# Redesigning a nanobody loop by loop against an arginine-rich helical target

The target was a DUF3263 domain-containing protein from Actinoalloteichus, possibly one domain of a longer chain. The binder was a nanobody. All the structures and verdicts below came from computation, and nothing was tested in the laboratory.

Target sequence: MTTAWPPDDPEEQVAAVRFATSWWRYPGSLEQAARERYGVTGARFWQGINSLITERHVMAALPNECNRLLRLRDRRRVARTRRRGGYRDCG

Starting nanobody: QVQLVESGGGLVQAGGSLKVSCAASGRTSSDDDYAWFRQAPGKEREFVSGILWDGSTHYADSVKGRFTISRDNTKNTVSLQMDSLKPEDTAVYYCAALIIYTPPDGLLDSEIYWGQGTQVTVSS

Backbone model:
């Protein structure tokens, strides 16, 4: 019933990133919608999204979304080491 | 950090047209998403239209073909042209923006900013 966060299933991993970039469907709060769908709160939700946007199969399915999120992360970056290996920005 | 100010609401007869605009200020960028929502008395707030960072647009089924969203990056505004208005379009229209950022102690986060709304009233 409750899925692991981030999801282990590759298709659910893609769905999670699509969910995070579809905020217009959740007029109240993306955080509330994420709690209802994934059982996680704001920081945990985004920490999971951050780990997924560098996965090869997620980038292949959602290149524009992943590249956008990586670009936003890098533009606002703090000086820290990369914690999750994998995909780089395709653009 | 981001302020949204709607304008252009008013009273219009059914079948008429109206344009509402949203001026964004503060720490905005061309990578932000914008949307219009509306709330009629006694109803839940509902999605109307959105324009994403890549220029793609989305519309609620109830407004497709009648409403057009657009963005002007030089004026930092998002507009909603509303044609063929119906009394059921009467609502307070809210501009919203999704800002994705990196907090000092995190990797990614987001915040949705809302305007105060502009009233659109369509008389029969």
């Amino acid at each position: 019933m409750t899925t692991a966060w981030p999801p282990d299933d590759p298709e659910e991993q893609v769905a999670a990133v699509r969910f995070a970039t579809s905020w217009w469907r959740y007029p109240g709060s993306l955080e509330q919608a994420a709690r209802e769908r994934y059982g996680v709160t704001g920081a945990r939700f985004w920490q999971g999204i951050n780990s997924l946007i560098t996965e090869r199969h997620v980038m292949a399915a959602l290149p524009n979304e992943c590249n956008r999120l990586l670009r936003l992360r890098d533009r606002r970056r703090v000086a820290r080491t990369r914690r999750r290996g994998g995909y780089r920005d395709c653009g | 950090q981001v302020q949204l100010v709607e304008s252009g609401g008013g009273l219009v007869q059914a079948g008429g047209s109206l344009k509402v605009s949203c001026a964004a200020s503060g720490r905005t960028s061309s990578d932000d998403d914008y949307a219009w929502f509306r709330q009629a008395p006694g109803k839940e707030r509902e999605f109307v239209s959105g324009i994403l960072w890549d220029g793609s647009t989305h519309y609620a089924d109830s407004v497709k073909g009648r409403f057009t969203i657009s963005r002007d990056n030089t004026k930092n505004t998002v507009s909603l042209q509303m044609d063929s208005l119906k009394p059921e379009d009467t609502a307070v229209y809210y501009c919203a923006a999704l800002i994705i950022y990196t907090p000092p102690d995190g990797l990614l986060d987001s915040e949705i900013y809302w305007g105060q709304g502009t009233q659109v009233t369509v008389s029969s």

Residues are numbered sequentially along each chain as shown, not by an antibody numbering scheme.

## The site

The target's surface here mixed two characters. One was greasy and aromatic: Trp23, Trp24, Leu30, Trp46, Leu69 and Leu72. The other was strongly positive: Arg68, Arg71, Arg73, Arg75, Arg76, Arg77 and Arg80.

The starting nanobody met both. In its CDR1, Asp31 and Asp33 formed salt bridges with the target's Arg71 and Arg68. Its framework Phe37 and Phe47, with Leu52 and His58 of CDR2, lay against the target's Trp24. In its long CDR3, Leu98 touched the target's Trp23, while Ile100, Leu108 and Ser110 gathered around Trp46.

Each mutant below was built on the best design so far, called the parent sequence.

## Serine for Leu52 and phenylalanine for Leu107

This mutant carried serine in place of Leu52 in CDR2 and phenylalanine in place of Leu107 in CDR3. The pair was predicted to be tolerated, scoring about level with the parent sequence, which stayed as it was. Leu52 had rested against the target's Trp24, and the smaller, polar serine hardly reached it. Phe107 gained contact with the target's Gln47, where Leu107 had only grazed Asn50. The loss and the gain may have offset each other, though the pair cannot be split.

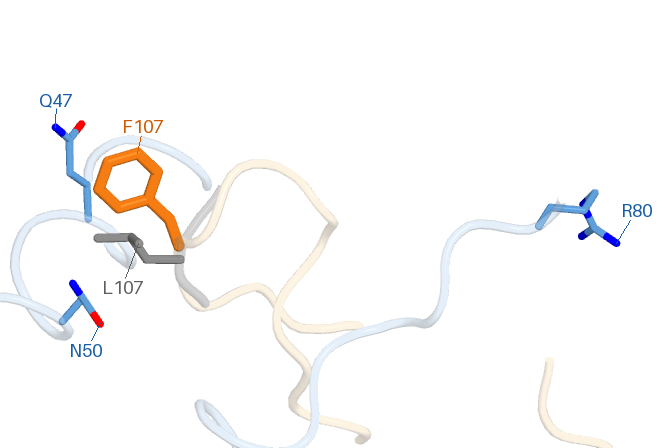
Close-up of phenylalanine in place of Leu107, with the old side chain gray, the new one orange, and the target's Gln47, Asn50 and Arg80 blue. The close-ups each come from a single predicted structure, whose polar contacts are dashed; the text counts only contacts that most of the models share.

## Serine for Thr102

Next came serine in place of Thr102, in CDR3. By the score this mutant was superior, and Ser102 was carried into the parent sequence. Thr102 had lain against the target's Arg76; Ser102 lay against Arg73 instead. Serine is smaller than threonine by one methyl group, so an easier fit among the crowded arginines is a reasonable inference.

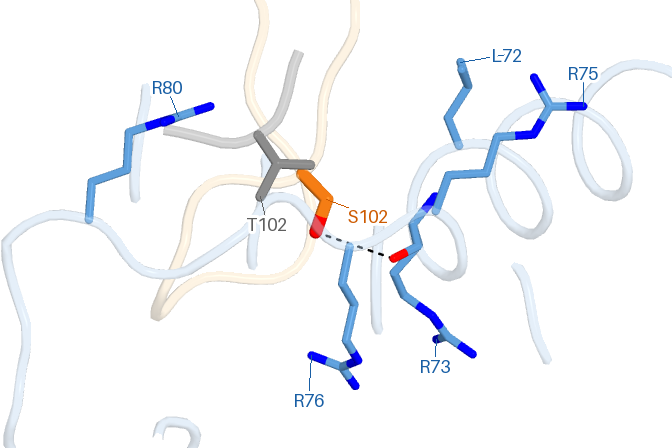
Close-up of serine in place of Thr102, near the target's Arg73 and Arg76.

## Tyrosine for Pro104 and glutamate for Leu107

Two CDR3 changes came together: tyrosine in place of Pro104 and glutamate in place of Leu107. The combination was predicted to be advantageous, and both changes joined the parent sequence. Pro104 had no steady contact with the target, whereas Tyr104 hydrogen-bonded to the target's Arg80 and lay against it. Glu107 touched the target's Asn50 and Arg73 less than Leu107 had, but its negative charge probably suited the positive surroundings. The backbone of the binder's Gly106 also gained a hydrogen bond to Asn50. Which change helped more is unknown.

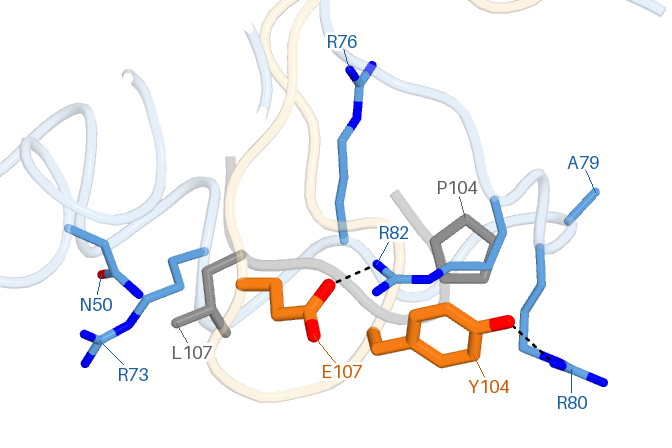
Close-up of tyrosine in place of Pro104 and glutamate in place of Leu107, near the target's Asn50, Arg73 and Arg80.

## Glutamate for Tyr101

Here glutamate stood in place of Tyr101 in CDR3. The change was predicted to be severely damaging, and the parent sequence was kept. On paper it looked reasonable: Tyr101 had no steady contact with the target, and Glu101 settled against the target's positively charged Arg76. The contacts do not explain the result. It does show that an acid near an arginine is not automatically a gain.

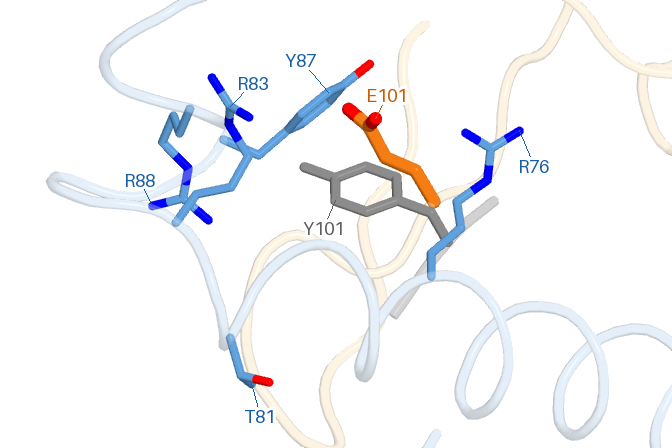
Close-up of glutamate in place of Tyr101, near the target's Arg76.

## Glutamate for Asp109

In this mutant, glutamate took the place of Asp109 in CDR3. It was inferior by the score, so Asp109 stayed. Both side chains only grazed the target's Trp46, and both are negatively charged. The contacts therefore say little, but glutamate is longer, and that extra length may have been hard to accommodate.

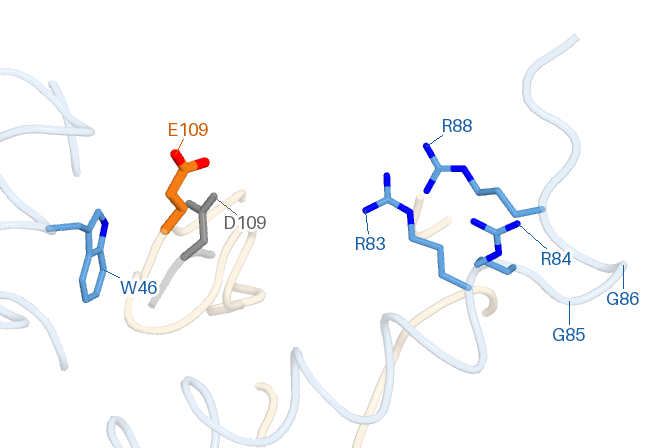
Close-up of glutamate in place of Asp109, near the target's Trp46.

## Glycine for Leu108 and arginine for Ile112

Two more CDR3 changes were paired: glycine in place of Leu108 and arginine in place of Ile112. The mutant was far inferior by the score and was not carried forward. Leu108 had touched the target's Trp46, Asn50, Leu72 and Arg73; glycine kept only a trace of contact with Trp46. Arg112 hydrogen-bonded to the target's backbone at Trp23, Tyr26 and Gly28, but the binder shifted, and Tyr104 lost its contact with Arg80. Losing leucine's greasy side chain probably hurt, though the share owed to Arg112 cannot be separated.

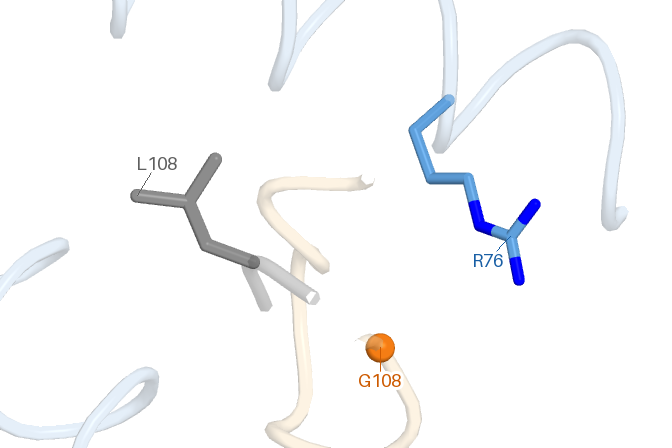
Close-up of glycine in place of Leu108, with the old binder laid onto the new pose, near the target's Arg76.

## Threonine for Ser102 and leucine for Glu107

This mutant restored two earlier residues, with threonine in place of Ser102 and leucine in place of Glu107. Together they were predicted to be highly damaging, and the parent sequence stood. Ser102 had hydrogen-bonded to the target's backbone at Arg73, a bond that Thr102 did not make. Leu107 touched the target's Gln47 and Asn50 more firmly than Glu107 had, yet the backbone bond from Gly106 to Asn50 disappeared. Removing a negative charge beside so many arginines may have contributed.

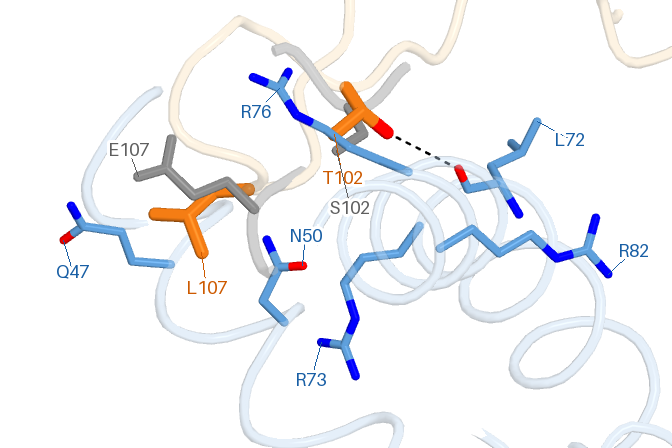
Close-up of threonine in place of Ser102 and leucine in place of Glu107, near the target's Gln47, Asn50, Arg73 and Arg76.

## Tyrosine for Asp31 and for Asp33

Both CDR1 acids were changed, with tyrosine in place of Asp31 and of Asp33. The double mutant was inferior by the score, and the aspartates remained. Asp31 had formed salt bridges with the target's Arg71 and Arg75, and Asp33 with Arg68. Tyr31 found no steady partner, while Tyr33 turned to the target's Thr21 and Trp23. The binder also shifted. Losing polar partners for the arginines is the likely reason, but the two positions were not tested apart.

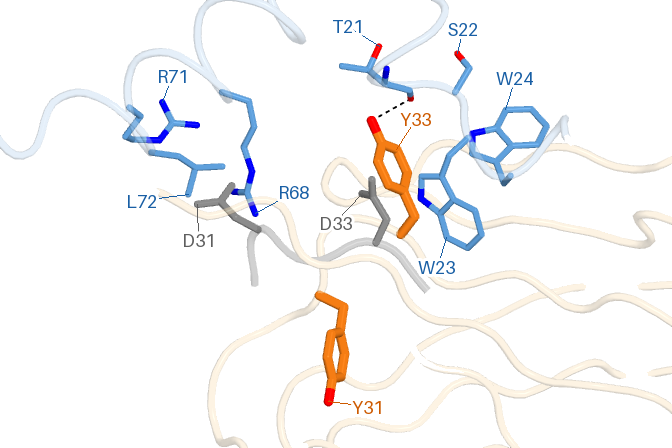
Close-up of tyrosine in place of Asp31 and Asp33, near the target's Thr21, Trp23, Arg68 and Arg71.

## Threonine for Ser102 and isoleucine for Leu108

In CDR3, threonine replaced Ser102 and isoleucine replaced Leu108. The pair was predicted to be strongly damaging, leaving the parent sequence unchanged. Ile108 still touched the target's Trp46, Asn50 and Arg73, much as Leu108 had, though the neighboring Ile100 lost its contact with Trp46. Leucine and isoleucine are equally greasy but differently branched, so side-chain shape may have mattered here.

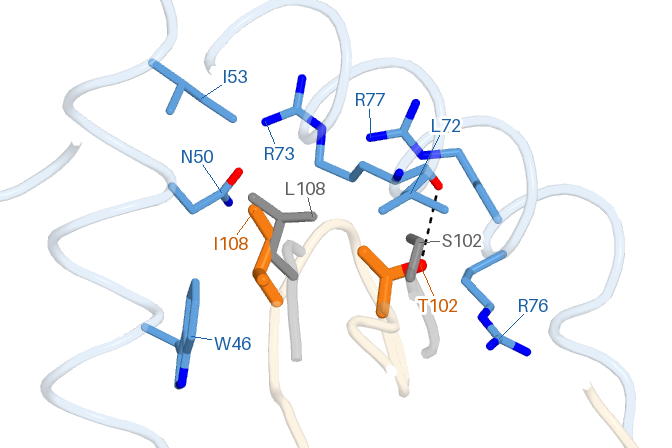
Close-up of isoleucine in place of Leu108 and threonine in place of Ser102, near the target's Trp46, Asn50, Arg73 and Arg76.

## Serine for Arg27 and threonine for Ser102

Serine took the place of Arg27 in CDR1, alongside threonine in place of Ser102. By the score the mutant was inferior, and neither change was kept. Arg27 had no steady contact, whereas the backbone of Ser27 hydrogen-bonded to the target's Arg77. Thr102 also gained hydrogen bonds with the backbone of Arg77, while Tyr104 lost its hold on Arg80. The added bonds did not bring a better result, and the contacts leave the reason open.

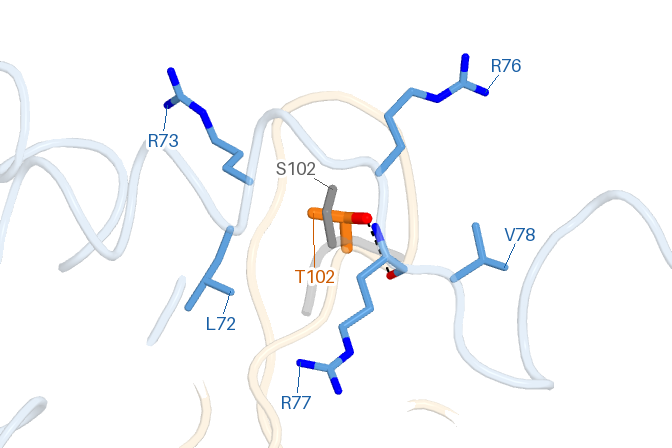
Close-up of threonine in place of Ser102, near the target's Arg73, Arg76 and Arg77.

## Glutamine for Asp31 and serine for Asp109

This mutant had glutamine in place of Asp31 and serine in place of Asp109. It was predicted to be tolerated, with a score close to that of the parent sequence, which was retained. Gln31 lost the salt bridges to the target's Arg71 and Arg75 but hydrogen-bonded to Arg71 and still touched Leu72. Its backbone bond to Arg68 also survived. Ser109, like Asp109, only grazed Trp46. Polarity at position 31 may therefore count for more than a full charge.

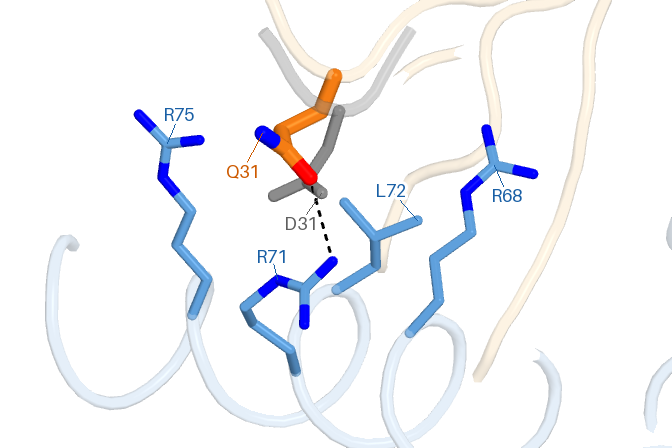
Close-up of glutamine in place of Asp31, near the target's Arg68, Arg71, Leu72 and Arg75.

## Aspartate for Trp53

Aspartate now stood in place of Trp53 in CDR2. The change was predicted to be tolerated: the score hardly moved, and Trp53 stayed in the parent sequence. Trp53 had lain flat of charge against the target's Arg68; Asp53 formed salt bridges with Arg68 and Arg71. The binder shifted slightly in its seat, and Leu108 lost contact with Asn50. Charge pairing probably made up for the lost aromatic surface.

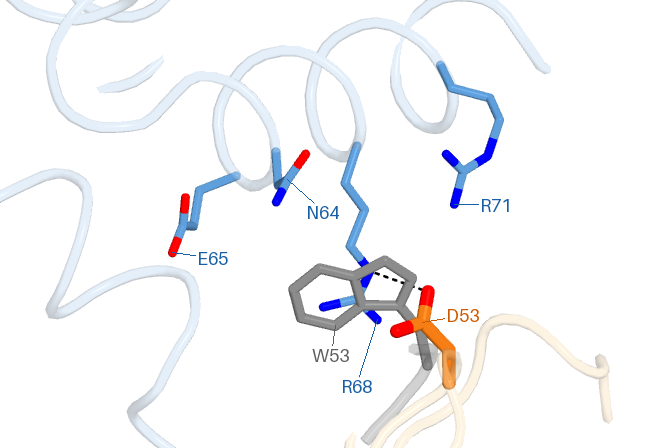
Close-up of aspartate in place of Trp53, near the target's Arg68 and Arg71.

## Phenylalanine for Leu108

Phenylalanine in place of Leu108 was tested alone. It was far inferior by the score, and Leu108 stayed. Phe108 kept contact with the target's Trp46, Asn50 and Arg73 and added Ile53 and Leu69. Even so, the binder shifted and Tyr104 came away from Arg80. The larger ring was probably too bulky for the space that leucine filled.

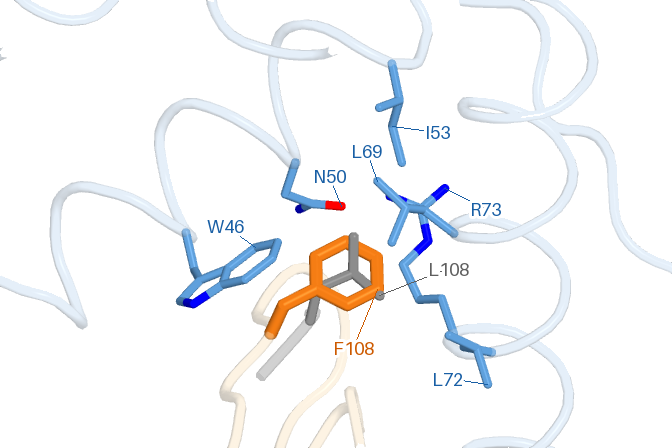
Close-up of phenylalanine in place of Leu108, near the target's Trp46, Asn50, Ile53, Leu69 and Arg73.

## Tyrosine for Leu108

The same position then received tyrosine in place of Leu108. This too was predicted to be severely damaging, and the parent sequence was unchanged. Tyr108 touched the same target residues as phenylalanine had and hydrogen-bonded to the backbone of Leu69. The binder shifted again, bringing its Asp109 close to the target's Glu31, a pairing of like charges. Bulk again seems the likeliest problem, and one extra hydrogen bond did not offset it.

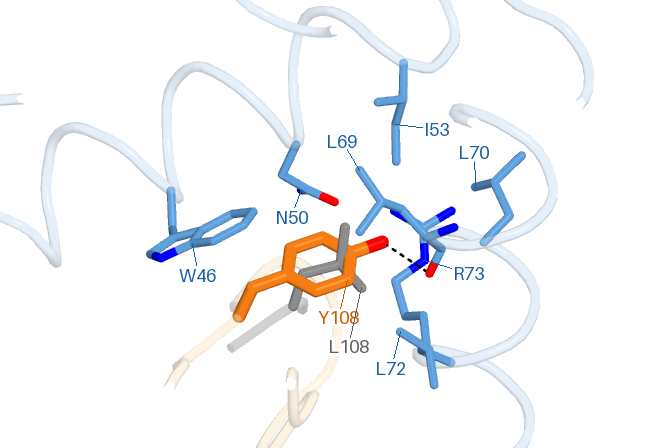
Close-up of tyrosine in place of Leu108, near the target's Trp46, Asn50, Ile53, Leu69 and Arg73.

## Phenylalanine for Leu98

Another CDR3 leucine was changed, with phenylalanine in place of Leu98. The mutant was superior by the score, and Phe98 entered the parent sequence. Leu98 had touched the target's Trp23; Phe98 touched both Trp23 and Leu30. The binder shifted, and Tyr104 gave up its contact with Arg80. A larger aromatic side chain probably covered this greasy patch better.

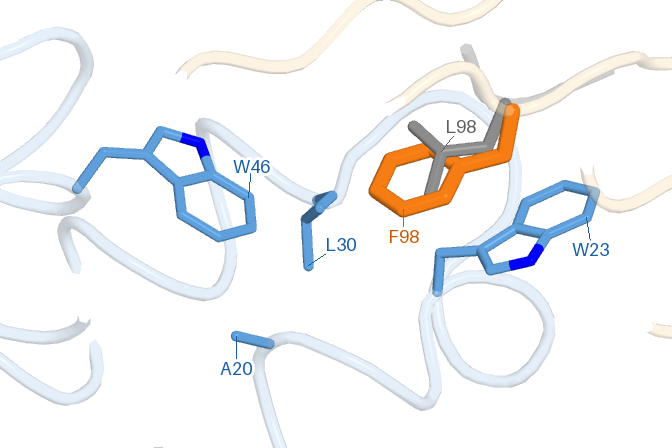
Close-up of phenylalanine in place of Leu98, near the target's Trp23 and Leu30.

## Arginine for Gly106 and serine for Glu111

Arginine stood in place of Gly106 and serine in place of Glu111, both in CDR3. The pair was predicted to be tolerated, roughly matching the parent sequence, which was kept. Arg106 retained the backbone hydrogen bond to the target's Asn50. Its side chain formed a salt bridge with Asp74 but sat near the like-charged Arg73, so attraction and repulsion may have balanced. Neither Glu111 nor Ser111 had a steady contact.

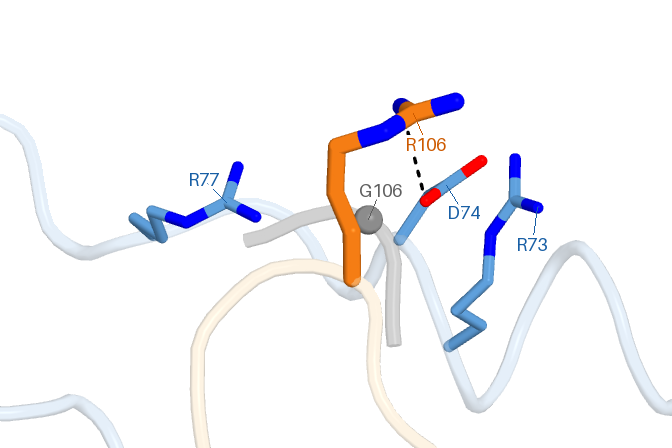
Close-up of arginine in place of Gly106, near the target's Arg73 and Asp74.

## Methionine for Phe98 and threonine for Ser102

This mutant placed methionine in place of Phe98 and threonine in place of Ser102. It was inferior by the score, and the parent sequence stood. Met98 still touched the target's Trp23 but exchanged Leu30 for Trp46. Thr102 hydrogen-bonded to the backbone of Leu72 rather than that of Arg73. Losing the aromatic ring may have hurt, but Thr102 came with it and the effects cannot be divided.

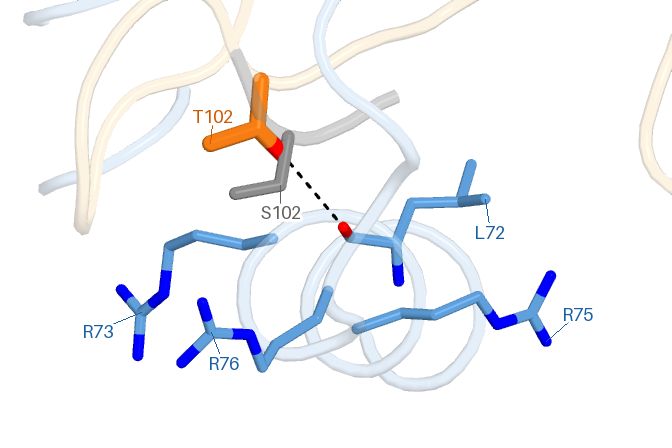
Close-up of threonine in place of Ser102, near the target's Leu72, Arg73 and Arg76.

## The best design

The overall best was the parent sequence carrying Phe98, Ser102, Tyr104 and Glu107. It was predicted to be far superior to the starting nanobody.

Final nanobody: QVQLVESGGGLVQAGGSLKVSCAASGRTSSDDDYAWFRQAPGKEREFVSGILWDGSTHYADSVKGRFTISRDNTKNTVSLQMDSLKPEDTAVYYCAAFIIYSPYDGELDSEIYWGQGTQVTVSS

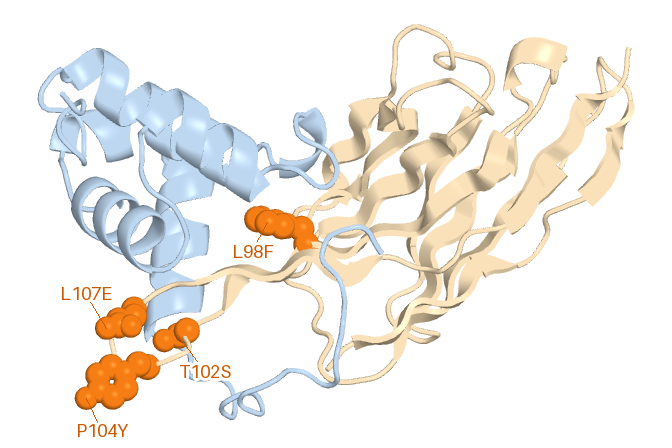
The whole final complex, with the target pale blue, the binder pale orange, and the side chains that differ from the start shown as orange spheres.

## What this target wants from a binder

The predictions favored a greasy CDR3 core of well-judged size. At position 108, leucine touched the target's Trp46 and its neighbors, and every replacement scored far worse. Phenylalanine and tyrosine failed alone; glycine and isoleucine failed alongside other changes. At position 98, facing Trp23 and Leu30, phenylalanine beat leucine. An aromatic ring was thus welcome at one position and harmful at another.

At position 102, beside the target's Arg73, serine was favored. It beat threonine in a direct swap, and every mutant that restored threonine scored worse, though always with a second change.

Around the arginines, the predictions favored polar or acidic CDR1 side chains at positions 31 and 33. Glutamine at 31 was tolerated, while tyrosine at both positions was not. Position 53 accepted either tryptophan or aspartate. Tyrosine at 104 and glutamate at 107 helped as a pair, but neither was proven alone, and Tyr104 no longer held Arg80 in the final model.

The main thing to avoid is adding acid wherever an arginine is near: glutamate was damaging at 101, and lengthening the acid at 109 also hurt. Nor did extra contacts or hydrogen bonds guarantee a better score. On these predictions, a sound approach keeps Leu108, Ser102 and the CDR1 acids, and explores changes around them one at a time.